A methionine on one helix of the target, an HTH crp-type domain-containing protein from Mesorhizobium, is met by three side chains of the starting design, a 92-residue helical minibinder. It belongs to a site of leucines, methionines and prolines bordered by charged and polar residues. All structures and binding effects described here are inferred by computation, not observed in experiments.

Target sequence: MGQGIGGHDALGRFAHLACELYARMKVMGLVRDNSYPLPLTQVQLGETIGASVVHVNRILKKLRADSLLEHKEGRLVIMNWDGLCEAADFDAGYLNLRDTLHLDLTPAADG

Starting binder sequence: MEEEEEERRRREEEFLERIRVLLRAIRRFRERFRKENPDEVPEELRELALFRAQAQAFIAAIQEGELDDEVVDRFLRELRRFLREIRRRHRR

A model of the two together, with the target as the first chain:
């Protein structure tokens, strides 16, 4: 049932959502200290990824224990971007190099 | 100046109202998708969830006084365009 890159279990779906939102929030200028506003309750997060609130709670505890991200007080804090991208199977290079730094997709181009 | 504060407050109220209208439309589409497709999570539901999360983040940013009119206008245009696309694809 995997759907390409982001079609894994609920933990992987949540990690991918967090990465996707980071990309969108960064373009909008809402990212601050690797965090962005996410004022959703765990019930609402469960509705978003198709998981029960109990399952969302377990996912958040595991991601925090693995030092990947933390969701508290209406903000999502990314603690380890590379690790989170790996858990999500997210194309982090595409995001960071193309949208934010429009000139350095290929360092060899300057050399 | 008092005129700049009144204009800013008016723009914020308009933005919040537009977001609330759009959030209600998202809720209606989600309820229809669940009724018509109880066994699947279609891609439209995933994209609606992303827009809902973004809209809630903008509400929080407005309430904290961190508002950029250009970012707000761009978001509103993107969300309206997306909702029109969903309506066209589902004829509702």
């Amino acid at each position: 049932m995997g759907q390409g890159i982001g079609g894994h279990d609920a933990l992987g779906r949540f990690a991918h959502l967090a990465c996707e939102l980071y990309a969108r929030m960064k373009v909008m200028g809402l990212v601050r200290d690797n965090s962005y506003p996410l004022p959703l309750t765990q019930v609402q997060l469960g509705e978003t990824i198709g998981a029960s609130v109990v399952h969302v709670n377990r996912i958040l505890k595991k991601l925090r224990a693995d030092s990947l991200l933390e969701h508290k007080e209406g903000r999502l804090v990314i603690m380890n971007w590379d690790g989170l991208c790996e858990a999500a199977d997210f194309d982090a290079g595409y995001l960071n190099l193309r949208d934010t730094l429009h000139l350095d997709l290929t360092p060899a181009a300057d050399g | 100046m008092e005129e700049e504060e009144e204009e800013r407050r008016r723009r914020e109220e308009e933005f919040l109202e537009r977001i609330r209208v759009l959030l209600r439309a998202i809720r209606r589409f989600r309820e229809r998708f669940r009724k018509e497709n109880p066994d699947e999570v279609p891609e439209e539901l995933r994209e609606l969830a992303l827009f809902r999360a973004q809209a809630q983040a903008f509400i929080a940013a407005i309430q904290e006084g961190e508002l950029d009119d250009e970012v707000v206008d761009r978001f509103l245009r993107e969300l309206r365009r997306f909702l029109r696309e969903i309506r066209r694809r589902h004829r509702r």

The binder's second helix supplies most of the initial contacts, including those to this methionine, Met28, while its first helix reaches target Glu47. Each mutant is made from the running best binder, initially the starting design, and compared with it.

## Mutant 1: Ala49 to Gly, Leu50 to Asp

Changing Ala49 to Gly and Leu50 to Asp in the second helix is predicted to diminish binding. Ala49 originally rests against target Thr48, and Leu50 against target Leu17, Glu20, Leu21 and Arg24. The mutant cannot be placed reliably. A carboxylate probably suits this partly hydrophobic surface poorly, and glycine may loosen the helix, but the two effects cannot be separated.

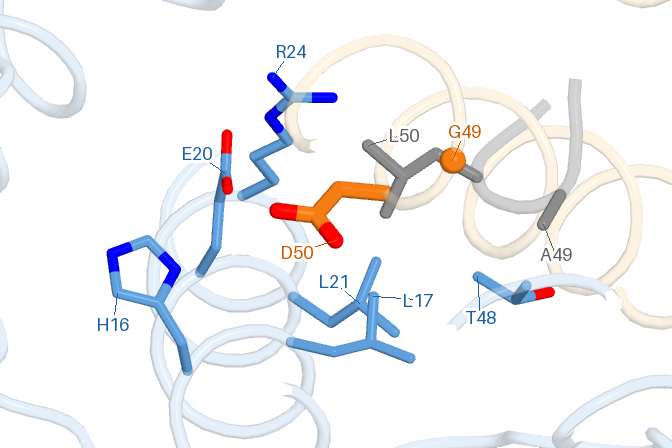
Ala49 to Gly and Leu50 to Asp, with old side chains gray, new ones orange, and target residues, including Leu17, Leu21 and Thr48, blue. The close-ups each come from a single predicted structure, whose polar contacts are dashed; the text counts only contacts that most of the models share.

## Mutant 2: Ala60 to Gln

Ala60 to Gln leaves predicted binding about the same. This second-helix alanine only grazes target Pro37 and Pro39, and the longer glutamine finds no lasting partner. The starting design remains the running best.

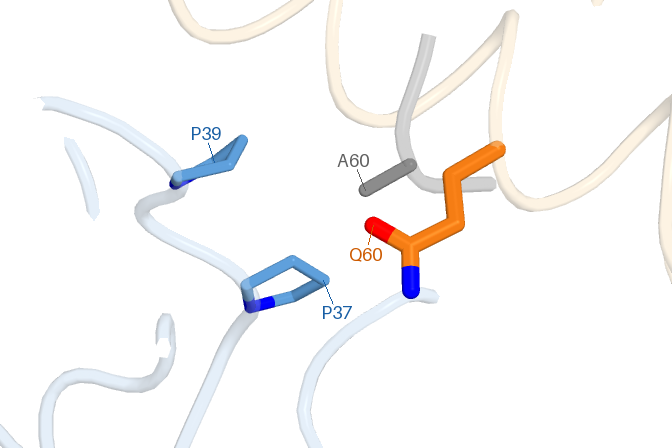
Ala60 to Gln, with target Pro37 and Pro39.

## Mutant 3: Arg52 to Gln

Arg52 to Gln, in the second helix, is predicted to boost binding greatly and is carried forward. The arginine forms a salt bridge with target Glu47 and hydrogen bonds to target Thr48 and the Gln44 backbone, whereas glutamine lies against target Leu40. Binder Ala53 gains contact with target Pro39 and Leu40, and binder Val41 with target Thr48, while binder Gln56 leaves Leu40. The smaller, neutral side chain may let the helix settle better on the hydrophobic surface, outweighing the lost polar bonds.

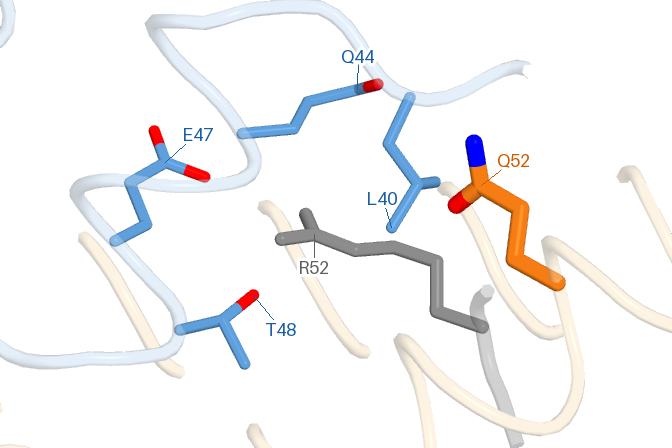
Arg52 to Gln, with target Leu40, Gln44, Glu47 and Thr48.

## Mutant 4: Gln52 to Thr, Gln54 to Ile

Together, Gln52 to Thr and Gln54 to Ile are predicted to diminish binding sharply. In the running best, Gln52 meets target Leu40, while Gln54 hydrogen-bonds to target Arg24 and lies along it and Met28. No dependable complex emerges for the mutant. Isoleucine cannot make that hydrogen bond, and both new residues are β-branched, which may fit poorly in this helix. Either substitution could be responsible.

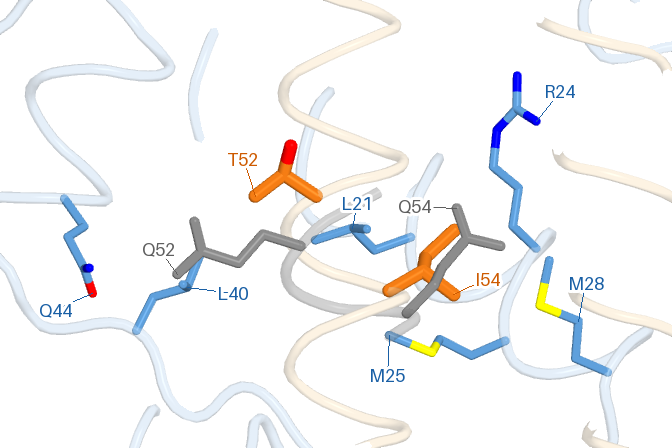
Gln52 to Thr and Gln54 to Ile, with target residues including Arg24, Met28 and Leu40.

## Mutant 5: Glu78 to Lys

Predicted binding is essentially unchanged by Glu78 to Lys, which is not kept. The third-helix glutamate brushes target Leu103, and lysine holds no persistent contact. Elsewhere, binder Gln54 gains target Met25 and binder Phe75 gains target Met28, while binder Val41 and Ala53 lose target Thr48 and Pro39, respectively. These exchanges may offset one another.

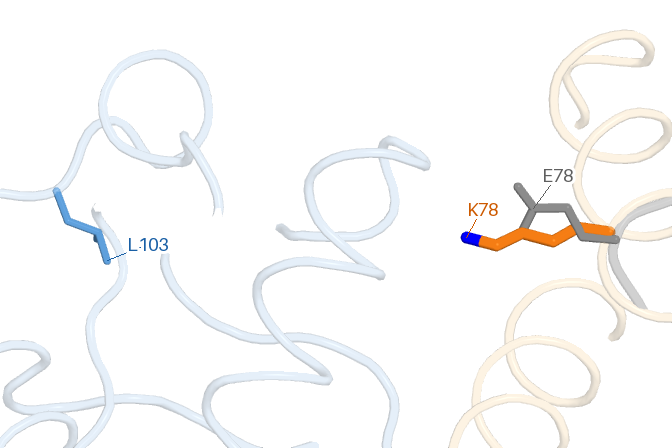
Glu78 to Lys, with target Leu103.

## Mutant 6: Arg30 to Asn

In the first helix, Arg30 to Asn is predicted to diminish binding severely. The arginine makes a salt bridge with target Glu47 and hydrogen bonds to target Thr48 and the Gln44 backbone. With asparagine, the binder's placement becomes uncertain. A short, neutral side chain probably lacks the reach and charge that suit this acidic edge of the site.

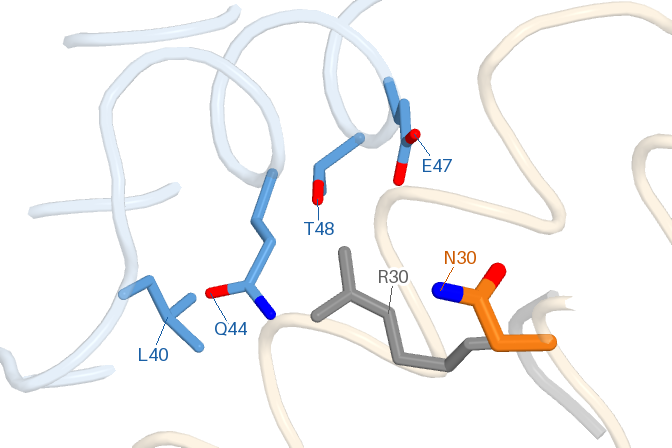
Arg30 to Asn, with the mutant superimposed on the earlier design's pose and target Leu40, Gln44, Glu47 and Thr48 shown.

## Mutant 7: Phe58 to Leu

Phe58 to Leu is predicted to boost binding and joins the running best. Both side chains reach target Met28 from the second helix, so the contacts alone do not explain the gain. The smaller aliphatic residue may fit the methionine more comfortably than a rigid ring does.

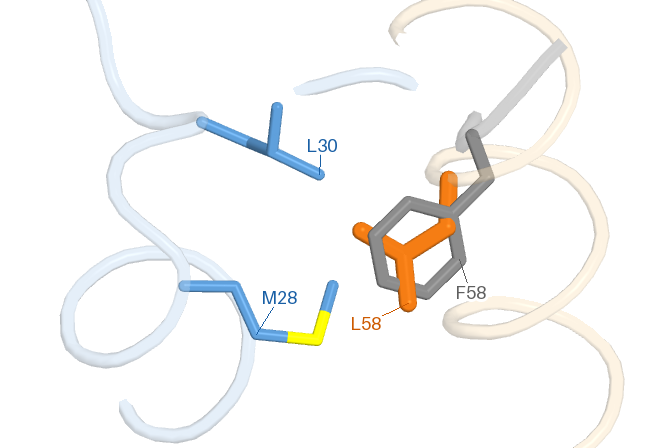
Phe58 to Leu, with target Met28 and Leu30.

## Mutant 8: Ala61 to Leu

Enlarging Ala61 to Leu is predicted to diminish binding greatly. The alanine, late in the second helix, lightly touches target Leu30. Leucine instead presses against target Pro37, and the binder shifts. Binder Gln56 replaces Gln52 on target Leu40, and binder Arg30 and Arg34 both lose their salt bridges with target Glu47. The added bulk appears to win a local contact at the cost of the wider interface.

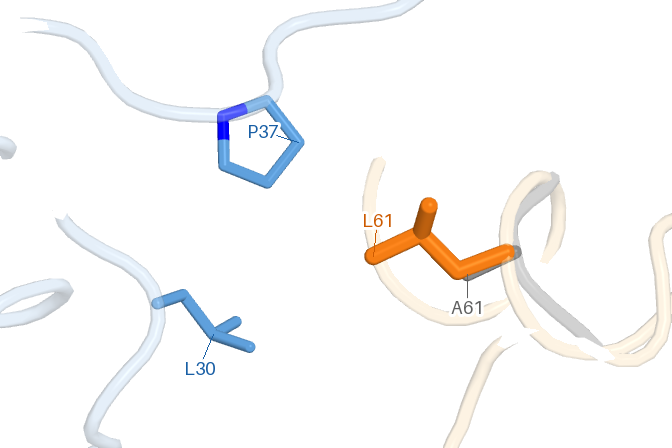
Ala61 to Leu, with the old binder superimposed on the new pose and target Leu30 and Pro37 shown.

## Mutant 9: Glu78 to Asp

Shortening Glu78 to Asp has no appreciable effect on predicted binding, and the running best stands. Neither residue stays in contact with the target, consistent with a position outside the interface.

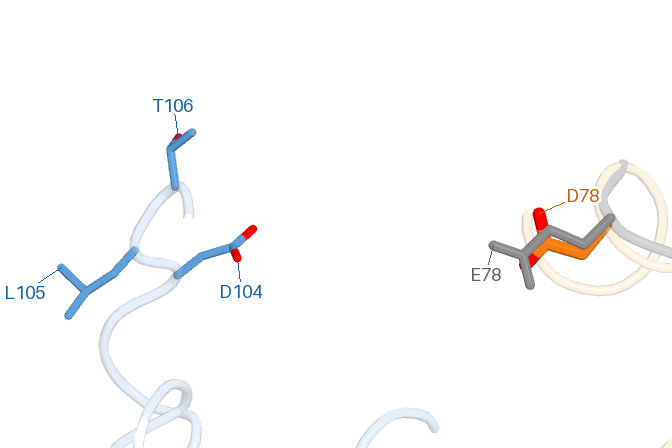
Glu78 to Asp, with target Asp104, Leu105 and Thr106.

## Mutant 10: Arg30 to Lys, Gln56 to Leu

The combination of Arg30 to Lys and Gln56 to Leu is predicted to boost binding, and both substitutions are carried forward. Arg30 contacts target Gln44 and forms a salt bridge with target Glu47, which lysine only skims. Leu56 keeps the glutamine's packing against target Pro39 but gives up its hydrogen bond to that residue's backbone. Leucine may better match the nonpolar proline ring while lysine preserves positive charge near the acidic edge, although neither can be credited alone.

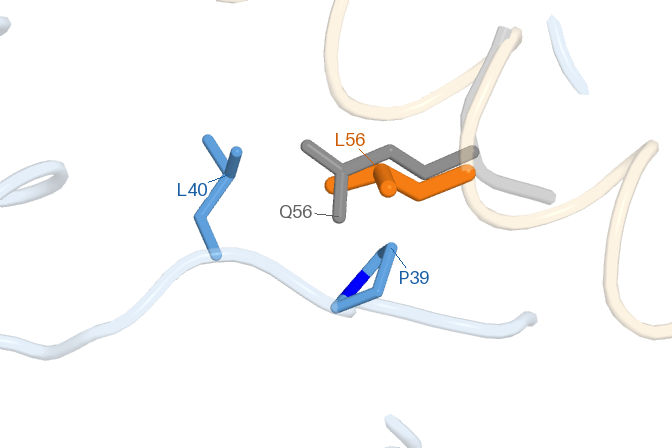
Gln56 to Leu, with target Pro39 and Leu40.

## Mutant 11: Leu50 to Tyr, Gln52 to Tyr

Leu50 to Tyr with Gln52 to Tyr is predicted to diminish binding. The tyrosines retain the same target partners: Leu17, Glu20, Leu21 and Arg24 for position 50, and Leu40 for position 52. However, binder Arg46 loses its salt bridge with target Glu20. One or both rings may be too bulky to fit without disturbing that pair.

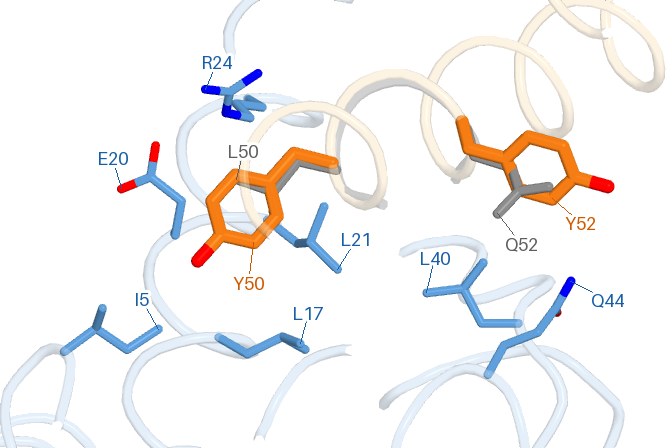
Leu50 to Tyr and Gln52 to Tyr, with target residues including Leu17, Glu20, Leu21, Arg24 and Leu40.

## Mutant 12: Ala49 to Lys

Ala49 to Lys is predicted to diminish binding strongly. Lysine keeps the alanine's contact with target Thr48 and adds a hydrogen bond to the backbone of target Glu47, but the binder moves. Binder Arg34 no longer rests on that glutamate, and binder Gln52 and Ala53 leave target Leu40, which binder Leu56 now meets. There seems to be too little room here for a long side chain.

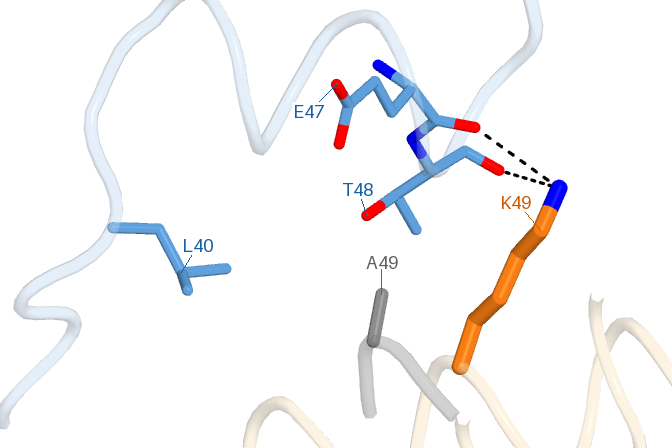
Ala49 to Lys, with target Leu40, Glu47 and Thr48.

## Mutant 13: Ala53 to Leu

In the middle of the second helix, Ala53 to Leu is predicted to diminish binding. Alanine sits against target Leu21 and Leu40, and leucine additionally reaches target Leu17 and Leu38. The binder is displaced, however: its Arg34 loses packing against target Glu47, and its Leu56 replaces Gln52 on target Leu40. Despite having more partners, leucine probably prevents the close seating that alanine allows.

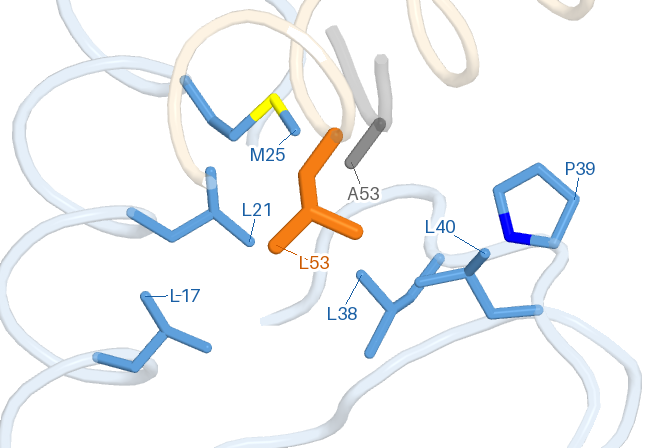
Ala53 to Leu, with target residues including Leu17, Leu21, Leu38 and Leu40.

## Mutant 14: Glu78 to Asp

Made in the current running best, Glu78 to Asp is again neutral for predicted binding and is not retained. As before, neither acidic side chain engages the target consistently.

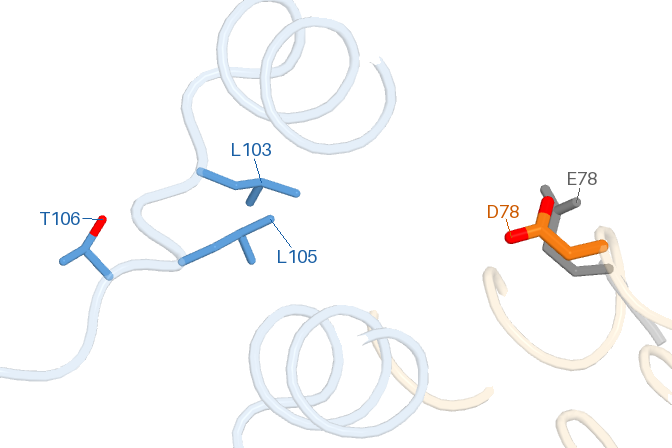
Glu78 to Asp, with target Leu103, Leu105 and Thr106.

## Mutant 15: Glu66 to Leu

Glu66 to Leu, in a binder loop, makes little difference to predicted binding and is not adopted. Glutamate has only a glancing contact with target Arg32, and leucine has no stable partner. The opposite charges apparently contribute little at this margin.

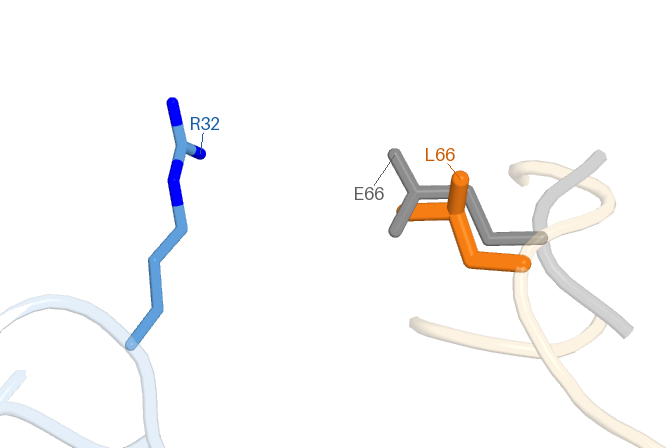
Glu66 to Leu, with target Arg32.

## Mutant 16: Leu50 to Val, Glu78 to Asp

Pairing Leu50 to Val with Glu78 to Asp is predicted to diminish binding. Valine still touches target Leu21 and Arg24 but no longer reaches Leu17 or Glu20. Target Arg24 also loses its salt bridge with binder Glu47 and its hydrogen bond with binder Gln54. Because Glu78 to Asp is neutral alone and again makes no lasting contact, the shorter side chain at position 50 is the likely cause.

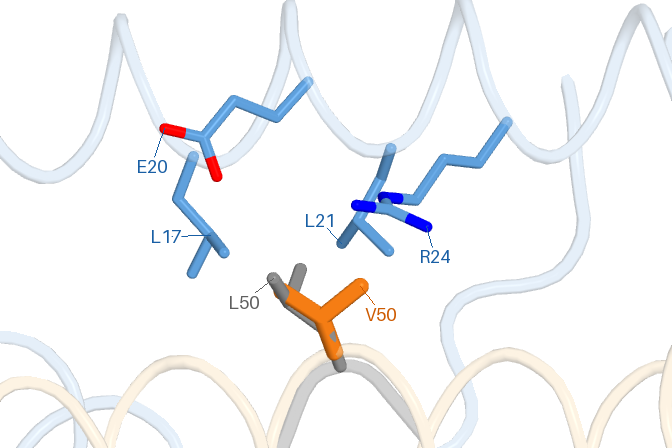
Leu50 to Val, with target Leu17, Glu20, Leu21 and Arg24.

## Mutant 17: Ala57 to Ser

With Ala57 to Ser, predicted binding stays about level, and alanine is retained. Both residues lie against target Met25 and Pro37, suggesting that this second-helix position accepts a hydroxyl on a small side chain.

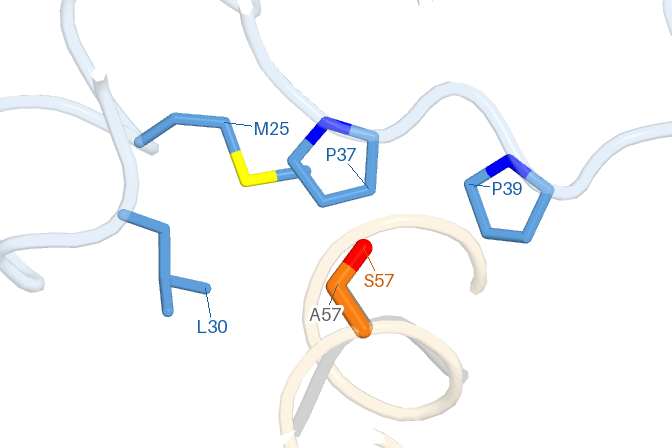
Ala57 to Ser, with target Met25, Leu30, Pro37 and Pro39.

## The final design and the target's preferences

The overall best is mutant 10, which carries Arg30 to Lys, Arg52 to Gln, Gln56 to Leu and Phe58 to Leu. Together these substitutions are predicted to boost binding greatly over the starting design, and the interface is modelled with confidence.

Final binder sequence: MEEEEEERRRREEEFLERIRVLLRAIRRFKERFRKENPDEVPEELRELALFQAQALALIAAIQEGELDDEVVDRFLRELRRFLREIRRRHRR

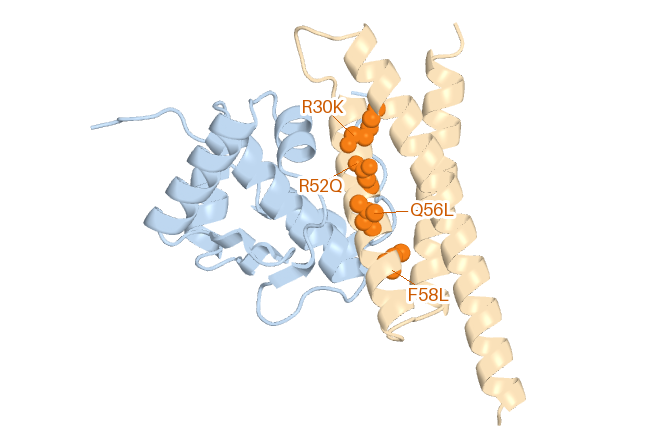
The whole final complex, with the target pale blue, the binder pale orange and side chains that differ from the start as orange spheres.

The predictions favor a helix seated closely on the target's hydrophobic surface, with medium-sized aliphatic side chains. Binder Leu50 spans target Leu17, Glu20, Leu21 and Arg24, binder Leu56 covers target Pro39, and binder Leu58 joins Val71 on target Met28. Between them, small residues are favored: alanine at binder positions 49, 53 and 61, and alanine or serine at 57. At position 52, glutamine against target Leu40 is much preferred to arginine, despite making fewer polar bonds.

Around this core, the favored design complements the target's polar residues. Binder Arg46 pairs with target His16 and Glu20, binder Glu47 and Gln54 with target Arg24, and binder Arg34 with target Glu47. A long, positive side chain also appears preferable at binder position 30. The substitutions tried at binder positions 60, 66 and 78 matter little.

The predictions disfavor asparagine at binder position 30 and valine at 50. Mutants with aspartate or tyrosine at 50, glycine at 49, threonine or tyrosine at 52, or isoleucine at 54 also fare worse, though these substitutions occur only in pairs. Large side chains at 49, 53 and 61 are best avoided, since each one tried adds a local contact but shifts the binder and diminishes predicted binding.